Q: The target is the phage gp6-like head-tail connector protein from the Bacillus cereus group.

Target sequence: MNDAQLLEEVKGYLRVDDDSNDPILLPLIEQAKAFITSSTGKEFSYKPLEVGCIKMLLSHWFDGNESQIPYGVKSLLTHLEYD

Starting binder: SPEIEAAIREIEEVIEEIEEVFETSEKVGKSEGLRQAFEELKEEVREADSLSSYRKALGDLEVLLEVLEAQ

The two are predicted to dock like this:
Amino acid sequence: MNDAQLLEEVKGYLRVDDDSNDPILLPLIEQAKAFITSSTGKEFSYKPLEVGCIKMLLSHWFDGNESQIPYGVKSLLTHLEYD
Amino acid sequence: SPEIEAAIREIEEVIEEIEEVFETSEKVGKSEGLRQAFEELKEEVREADSLSSYRKALGDLEVLLEVLEAQ
Repeated sequence: MNDAQLLEEVKGYLRVDDDSNDPILLPLIEQAKAFITSSTGKEFSYKPLEVGCIKMLLSHWFDGNESQIPYGVKSLLTHLEYD
Repeated sequence: SPEIEAAIREIEEVIEEIEEVFETSEKVGKSEGLRQAFEELKEEVREADSLSSYRKALGDLEVLLEVLEAQ
């Protein structure tokens, strides 16, 4: 998987069907990747668990400018860190 | 609200699917981190009080199911 495919995964999950939101989504995706790598100490490698965390973060951040960490994300990242 | 009731039914269905993965996958069933994530998402459902918050919880649960099935 690459960043173009990640963007399409996020857009499919958010039910965004055009490119007009790409300028908003792309920086948020990079922020989410940086959060994940900072939290785990591991390079982002597009694992299903990492992509799942991106989707959860983006669903919350895209709708409301929230910087809060959604339920479940911390536990998923702890799982990734020690597996 | 009929929309909230529909969201709750979908949440219940996804929770049942997640429980089945925990019961049938040895790798997933052994994971404390994945179980903890599931418990936290169930708490999100318990705290939901609007159509928007129920739909967010449903989406988060659907993502968890996808992650579990990929393990």

All structures and outcomes here are predictions, with no binding measurements behind them.

What does E47D do? The binder's Glu47, in helix 3, hydrogen-bonds to target Tyr71.

A: It is predicted to strengthen binding and becomes the baseline. Asp47 keeps the bond and also rests against Tyr71, perhaps because the shorter side chain fits more closely beside the ring.

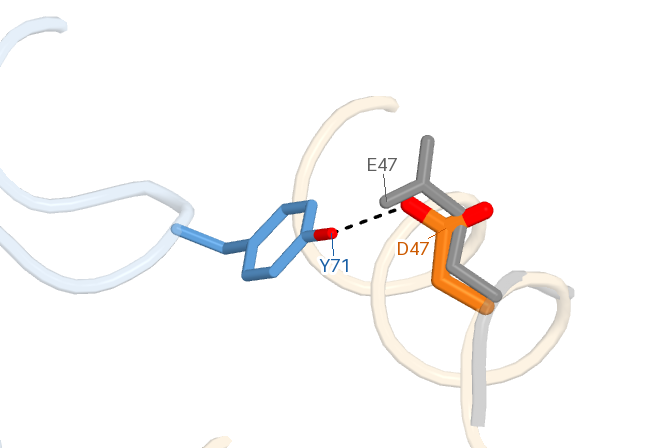
E47D beside target Tyr71, with the old side chain gray, the new one orange and target residues blue. Throughout, dashed lines are the polar contacts of just the one model drawn; the text follows the consensus of the predictions, so the two can differ.

Q: And E40I? Binder Glu40 lies against target Gly72, hydrogen-bonding to its backbone and to Ser75.

A: This variant falls far behind in the prediction, with no reliable placement on the target. Isoleucine's side chain cannot form either hydrogen bond, which likely explains the loss.

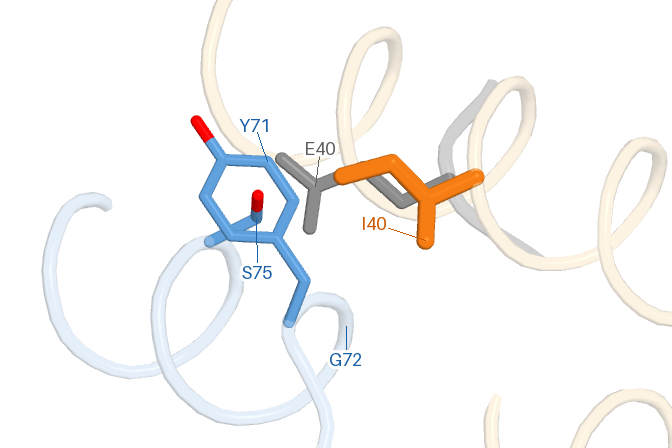
E40I with target Tyr71, Gly72 and Ser75.

Q: What about G33P+E44N+D60E+V67T? In helix 3, Gly33 grazes target Ser75 and His79, and Glu44 contacts Tyr71. In helix 4, Asp60 touches target Met56 and hydrogen-bonds to His60, while Val67 meets Leu49.

A: Predicted binding is essentially unchanged, so the baseline stays. Pro33 gains packing against target Thr78 and His79, Thr67 reaches Pro48, and Glu60 adds a backbone bond to Tyr13. Several contacts with target Tyr71 fade, possibly cancelling the gains.

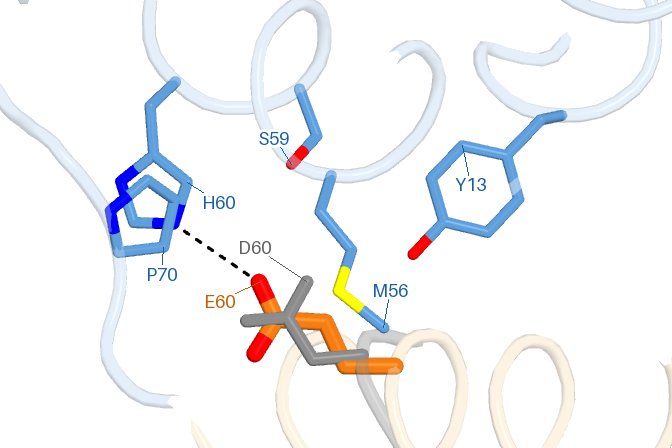
D60E with target Tyr13, Met56 and His60.

Q: Binder Ala37 sits against target Leu76. How does A37N fare?

A: It is expected to reduce affinity sharply, and no dependable pose emerges. A larger, polar amide probably fits poorly against that leucine.

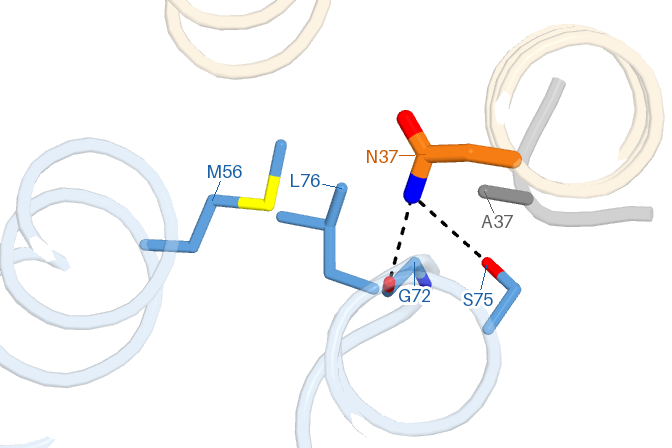
A37N with target Gly72, Ser75 and Leu76.

Q: And L34F+E40L+E44I+V67P? Leu34 contacts target His79, Glu40 bonds to target Gly72 and Ser75, and Glu44 and Val67 touch target Tyr71 and Leu49, respectively.

A: It badly underperforms in silico, leaving the binder's position uncertain. Losing Glu40's bonds and putting proline in helix 4 are plausible causes, though neither is isolated here.

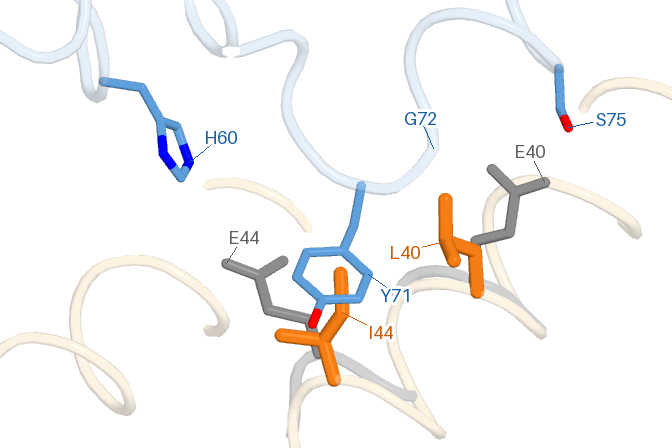
E40L+E44I overlaid on the baseline pose, with target Tyr71, Gly72 and Ser75.

Q: What does D60Y do to Asp60's place against target Met56 and His60?

A: The swap is predicted to weaken binding greatly. Tyr60 touches target Met56 and Pro70 and hydrogen-bonds to Ser59 instead of His60, while binder Asp47 loses its packing against Tyr71. The long, hydroxyl-tipped ring may be awkward to accommodate.

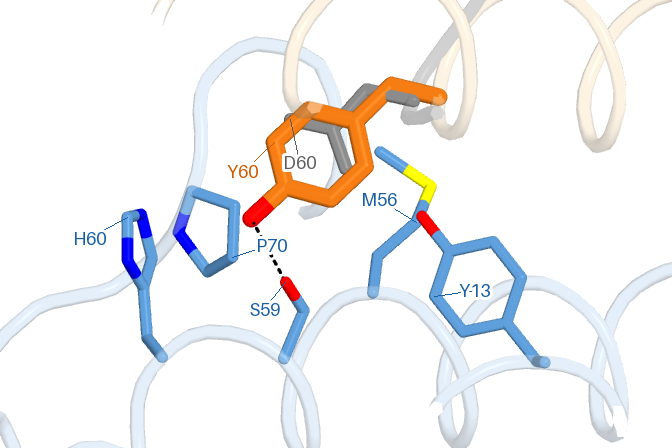
D60Y with target Met56, Ser59, His60 and Pro70.

Q: How about G33A+K56Y+V67I? Gly33 only brushes the target, and Val67 touches its Leu49. Lys56, in helix 4, contacts target His60, bonds to Ser59's backbone and forms a salt bridge with Asp63.

A: This variant comes out ahead in the prediction and is the new baseline. Ala33 meets target Thr78 and His79. Tyr56 lies against target His60 and Asp63, hydrogen-bonding to Asp63 and Asn65, and Ile67 spans target Leu49, Gly52 and Leu76. Fuller packing probably helps, but no single swap can take the credit.

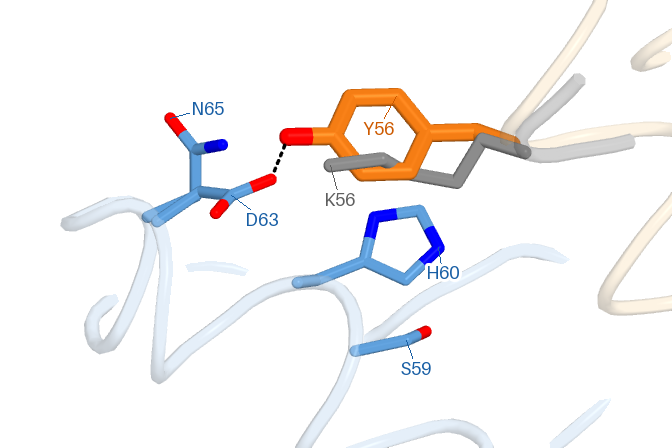
K56Y with target Ser59, His60, Asp63 and Asn65.

Q: And E43Q+Y56K+D60F? Glu43 touches target Tyr71, Tyr56 has those new contacts, and Asp60 still meets target Met56 and His60.

A: It ties in silico, and the baseline holds. Phe60 covers target Met56, Ser59 and Pro70, but Lys56 makes only a bond to His60 and Gln43 scarcely reaches Tyr71. Gains and losses may balance.

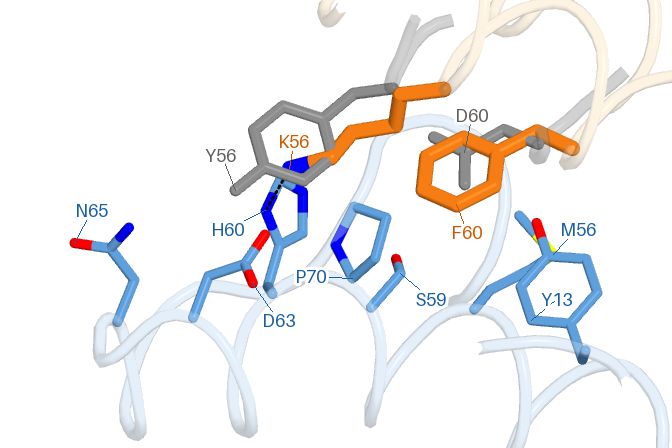
Y56K+D60F with target Met56, His60, Asp63 and Pro70.

Q: What of E13G+E44Q+D60F? Besides Asp60, this replaces Glu44, against target Tyr71, and Glu13 in helix 1, which has no lasting target contact.

A: Expected affinity hardly moves, so nothing carries forward. Gln44 stays on target Tyr71, while Phe60 meets Met56 and Pro70 and bonds through its backbone to Tyr13. Binder Tyr56 trades target Asp63 for Ser59, which may offset any benefit.

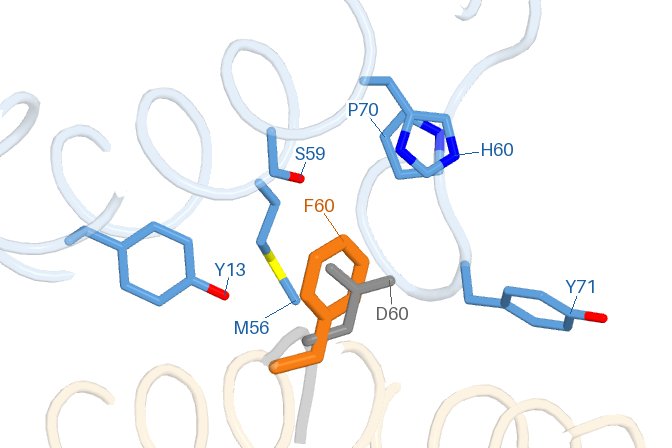
D60F with target Tyr13, Met56 and Pro70.

Q: And E39Q+E44Q+D60F, where the same pair joins a swap at binder Glu39, also without steady target contact?

A: The prediction is level again, leaving the baseline in place. Gln44 keeps target Tyr71 and Phe60 meets Met56 and Pro70, perhaps offset by lost packing of Asp47 on target Tyr71 and Tyr56 on target Asp63.

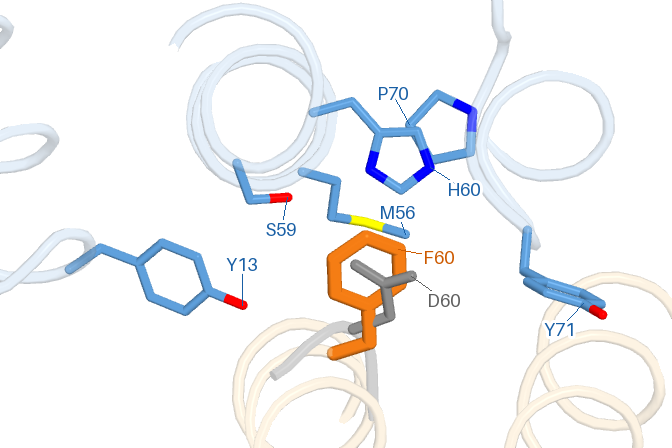
D60F with target Met56, His60 and Pro70.

Q: What about A33L+D47N+E66M+Q71W? Ala33 touches target Thr78 and His79, Asp47 holds target Tyr71, and Glu66 forms a salt bridge with target Lys55. The binder's terminal Gln71 grazes Leu49 and His79.

A: A large drop in affinity is expected, with no trustworthy pose. Added bulk or the missing salt bridge could be responsible, but the causes cannot be separated.

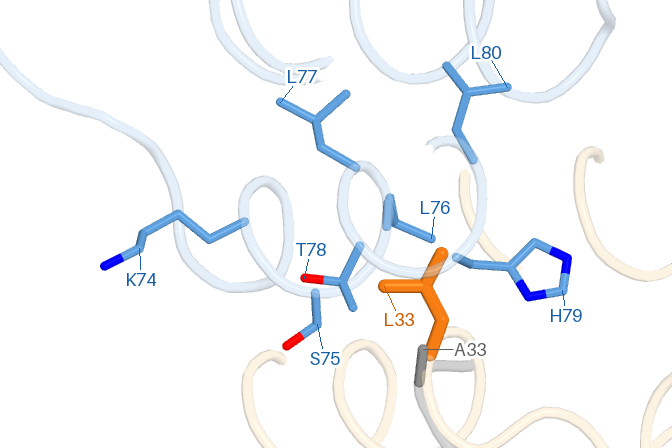
A33L overlaid on the baseline pose, with target Thr78 and His79.

Q: And A33R+E40Y+V63A? Ala33 and Glu40 have the contacts already described, and Val63, in helix 4, nestles among target Tyr13, Gly52, Lys55 and Met56.

A: It underperforms severely in silico and cannot be placed with confidence. Replacing Glu40 is already costly in E40I, and alanine at 63 may also leave a cavity.

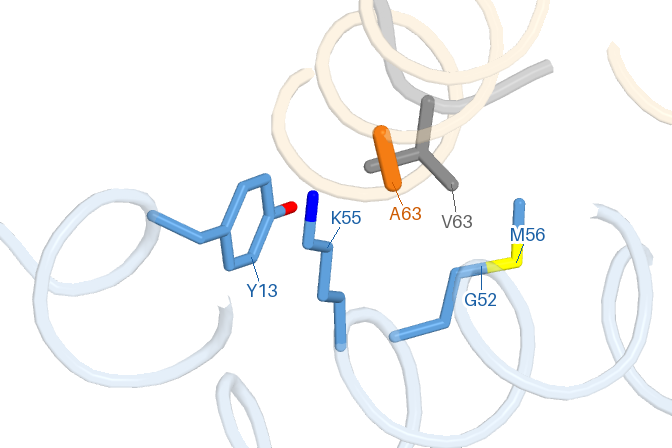
V63A with target Tyr13, Gly52, Lys55 and Met56.

Q: How does L41Q+E66Q+Q71R do? Leu41 rests on target Tyr71, Glu66 pairs with target Lys55, and Gln71 skims target Leu49 and His79.

A: It comes out behind in the prediction. Gln41 hydrogen-bonds to target Tyr71's backbone and Arg71 to His79, but Gln66 reduces the salt bridge to a hydrogen bond. Some packing on target Met56 and Leu76 also disappears, and the new bonds apparently fail to compensate.

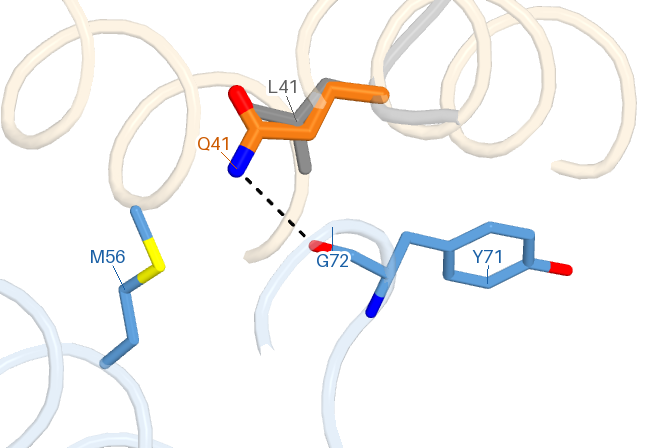
L41Q with target Met56, Tyr71 and Gly72.

Q: And E32P+E44Q+Y56K+D60F? Glu32 begins helix 3 without steady target contact. Glu44 touches target Tyr71, Tyr56 engages target His60, Asp63 and Asn65, and Asp60 meets target Met56 and His60.

A: This combination is expected to enhance affinity and becomes the baseline. Gln44 keeps target Tyr71, Lys56 packs against and bonds to His60, and Phe60 covers Met56 and Pro70, its backbone bonding to Tyr13. Binder Lys27 gains a salt bridge with target Asp83. Pro32 makes no lasting contact but may steady the helix start. Since related variants only tie, the contacts do not fully explain the gain.

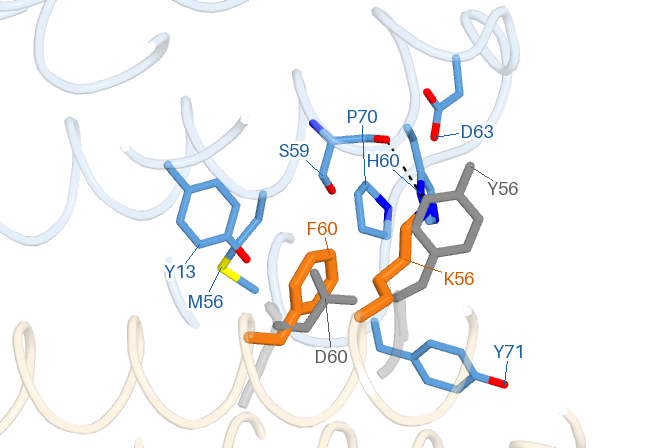
Y56K+D60F with target Tyr13, Met56, His60 and Pro70.

Q: What about L34V+A37Y+Q44E? The old residues touch target His79, Leu76 and Tyr71, respectively.

A: Binding is predicted to weaken markedly, and no clear pose results. Earlier baselines tolerate Glu44, so crowding by Tyr37 is a likelier cause, consistent with A37N. Val34 may contribute too.

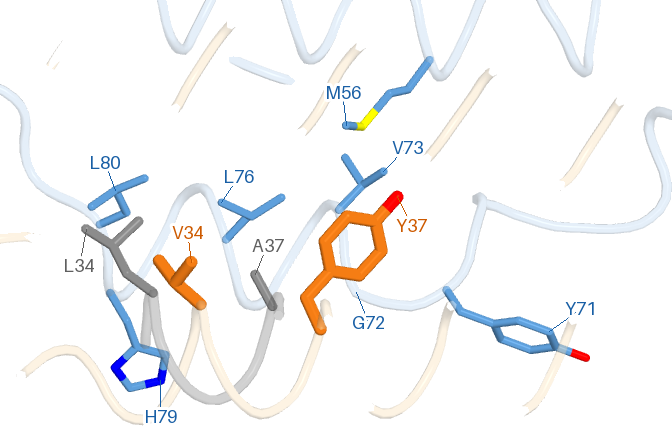
L34V+A37Y with target Gly72, Leu76 and His79.

Q: And A33G+D47E+F60H+I67V? Ala33 meets target Thr78 and His79, and Asp47 holds target Tyr71. Phe60 covers target Met56 and Pro70, and Ile67 touches target Leu49 and Leu76.

A: This variant underperforms in silico. The binder's His60 keeps Phe60's contacts and bonds to target Ser59, and Glu47 still holds Tyr71. However, Gly33 loses its packing, Val67 no longer reaches target Leu76, and Lys27's salt bridge goes. Together these losses may explain the result.

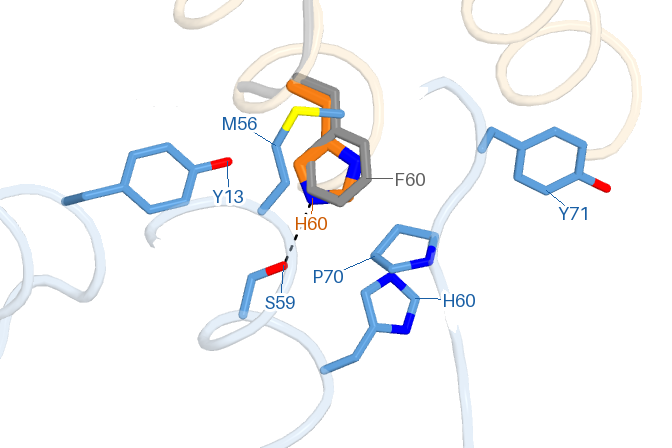
F60H with target Met56, Ser59 and Pro70.

Q: Which design is best overall?

A: The one carrying E32P+G33A+E44Q+D60F+V67I along with E47D. It comes out far ahead of the start in the prediction, with a confidently modelled interface.

Final binder: SPEIEAAIREIEEVIEEIEEVFETSEKVGKSPALRQAFEELKEQVRDADSLSSYRKALGFLEVLLEILEAQ

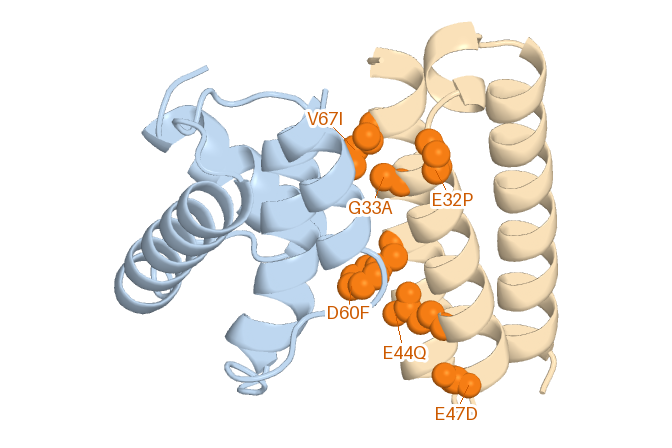
The final complex, with the target pale blue, the binder pale orange and side chains that differ from the start as orange spheres.

Q: What does this target want from a binder?

A: The predictions favor an interface carried by helices 3 and 4. In helix 3, they favor Glu40 bonding to target Gly72 and Ser75, a small Ala37 against target Leu76, and Asp47 at target Tyr71, each supported by a single swap.

Combined swaps give less direct support to Ala33 and Leu34 at target His79, and Leu41 at target Tyr71. In helix 4, they point to nonpolar Phe60, Val63 and Ile67 across target Pro70, Met56 and Leu49, flanked by Lys56 bonding to target His60 and an acidic Glu66 pairing with target Lys55.

The predictions disfavor a hydrophobic residue at binder position 40, a larger one at 37 and tyrosine at 60. More tentatively, they disfavor giving up packing or a salt bridge for extra hydrogen bonds.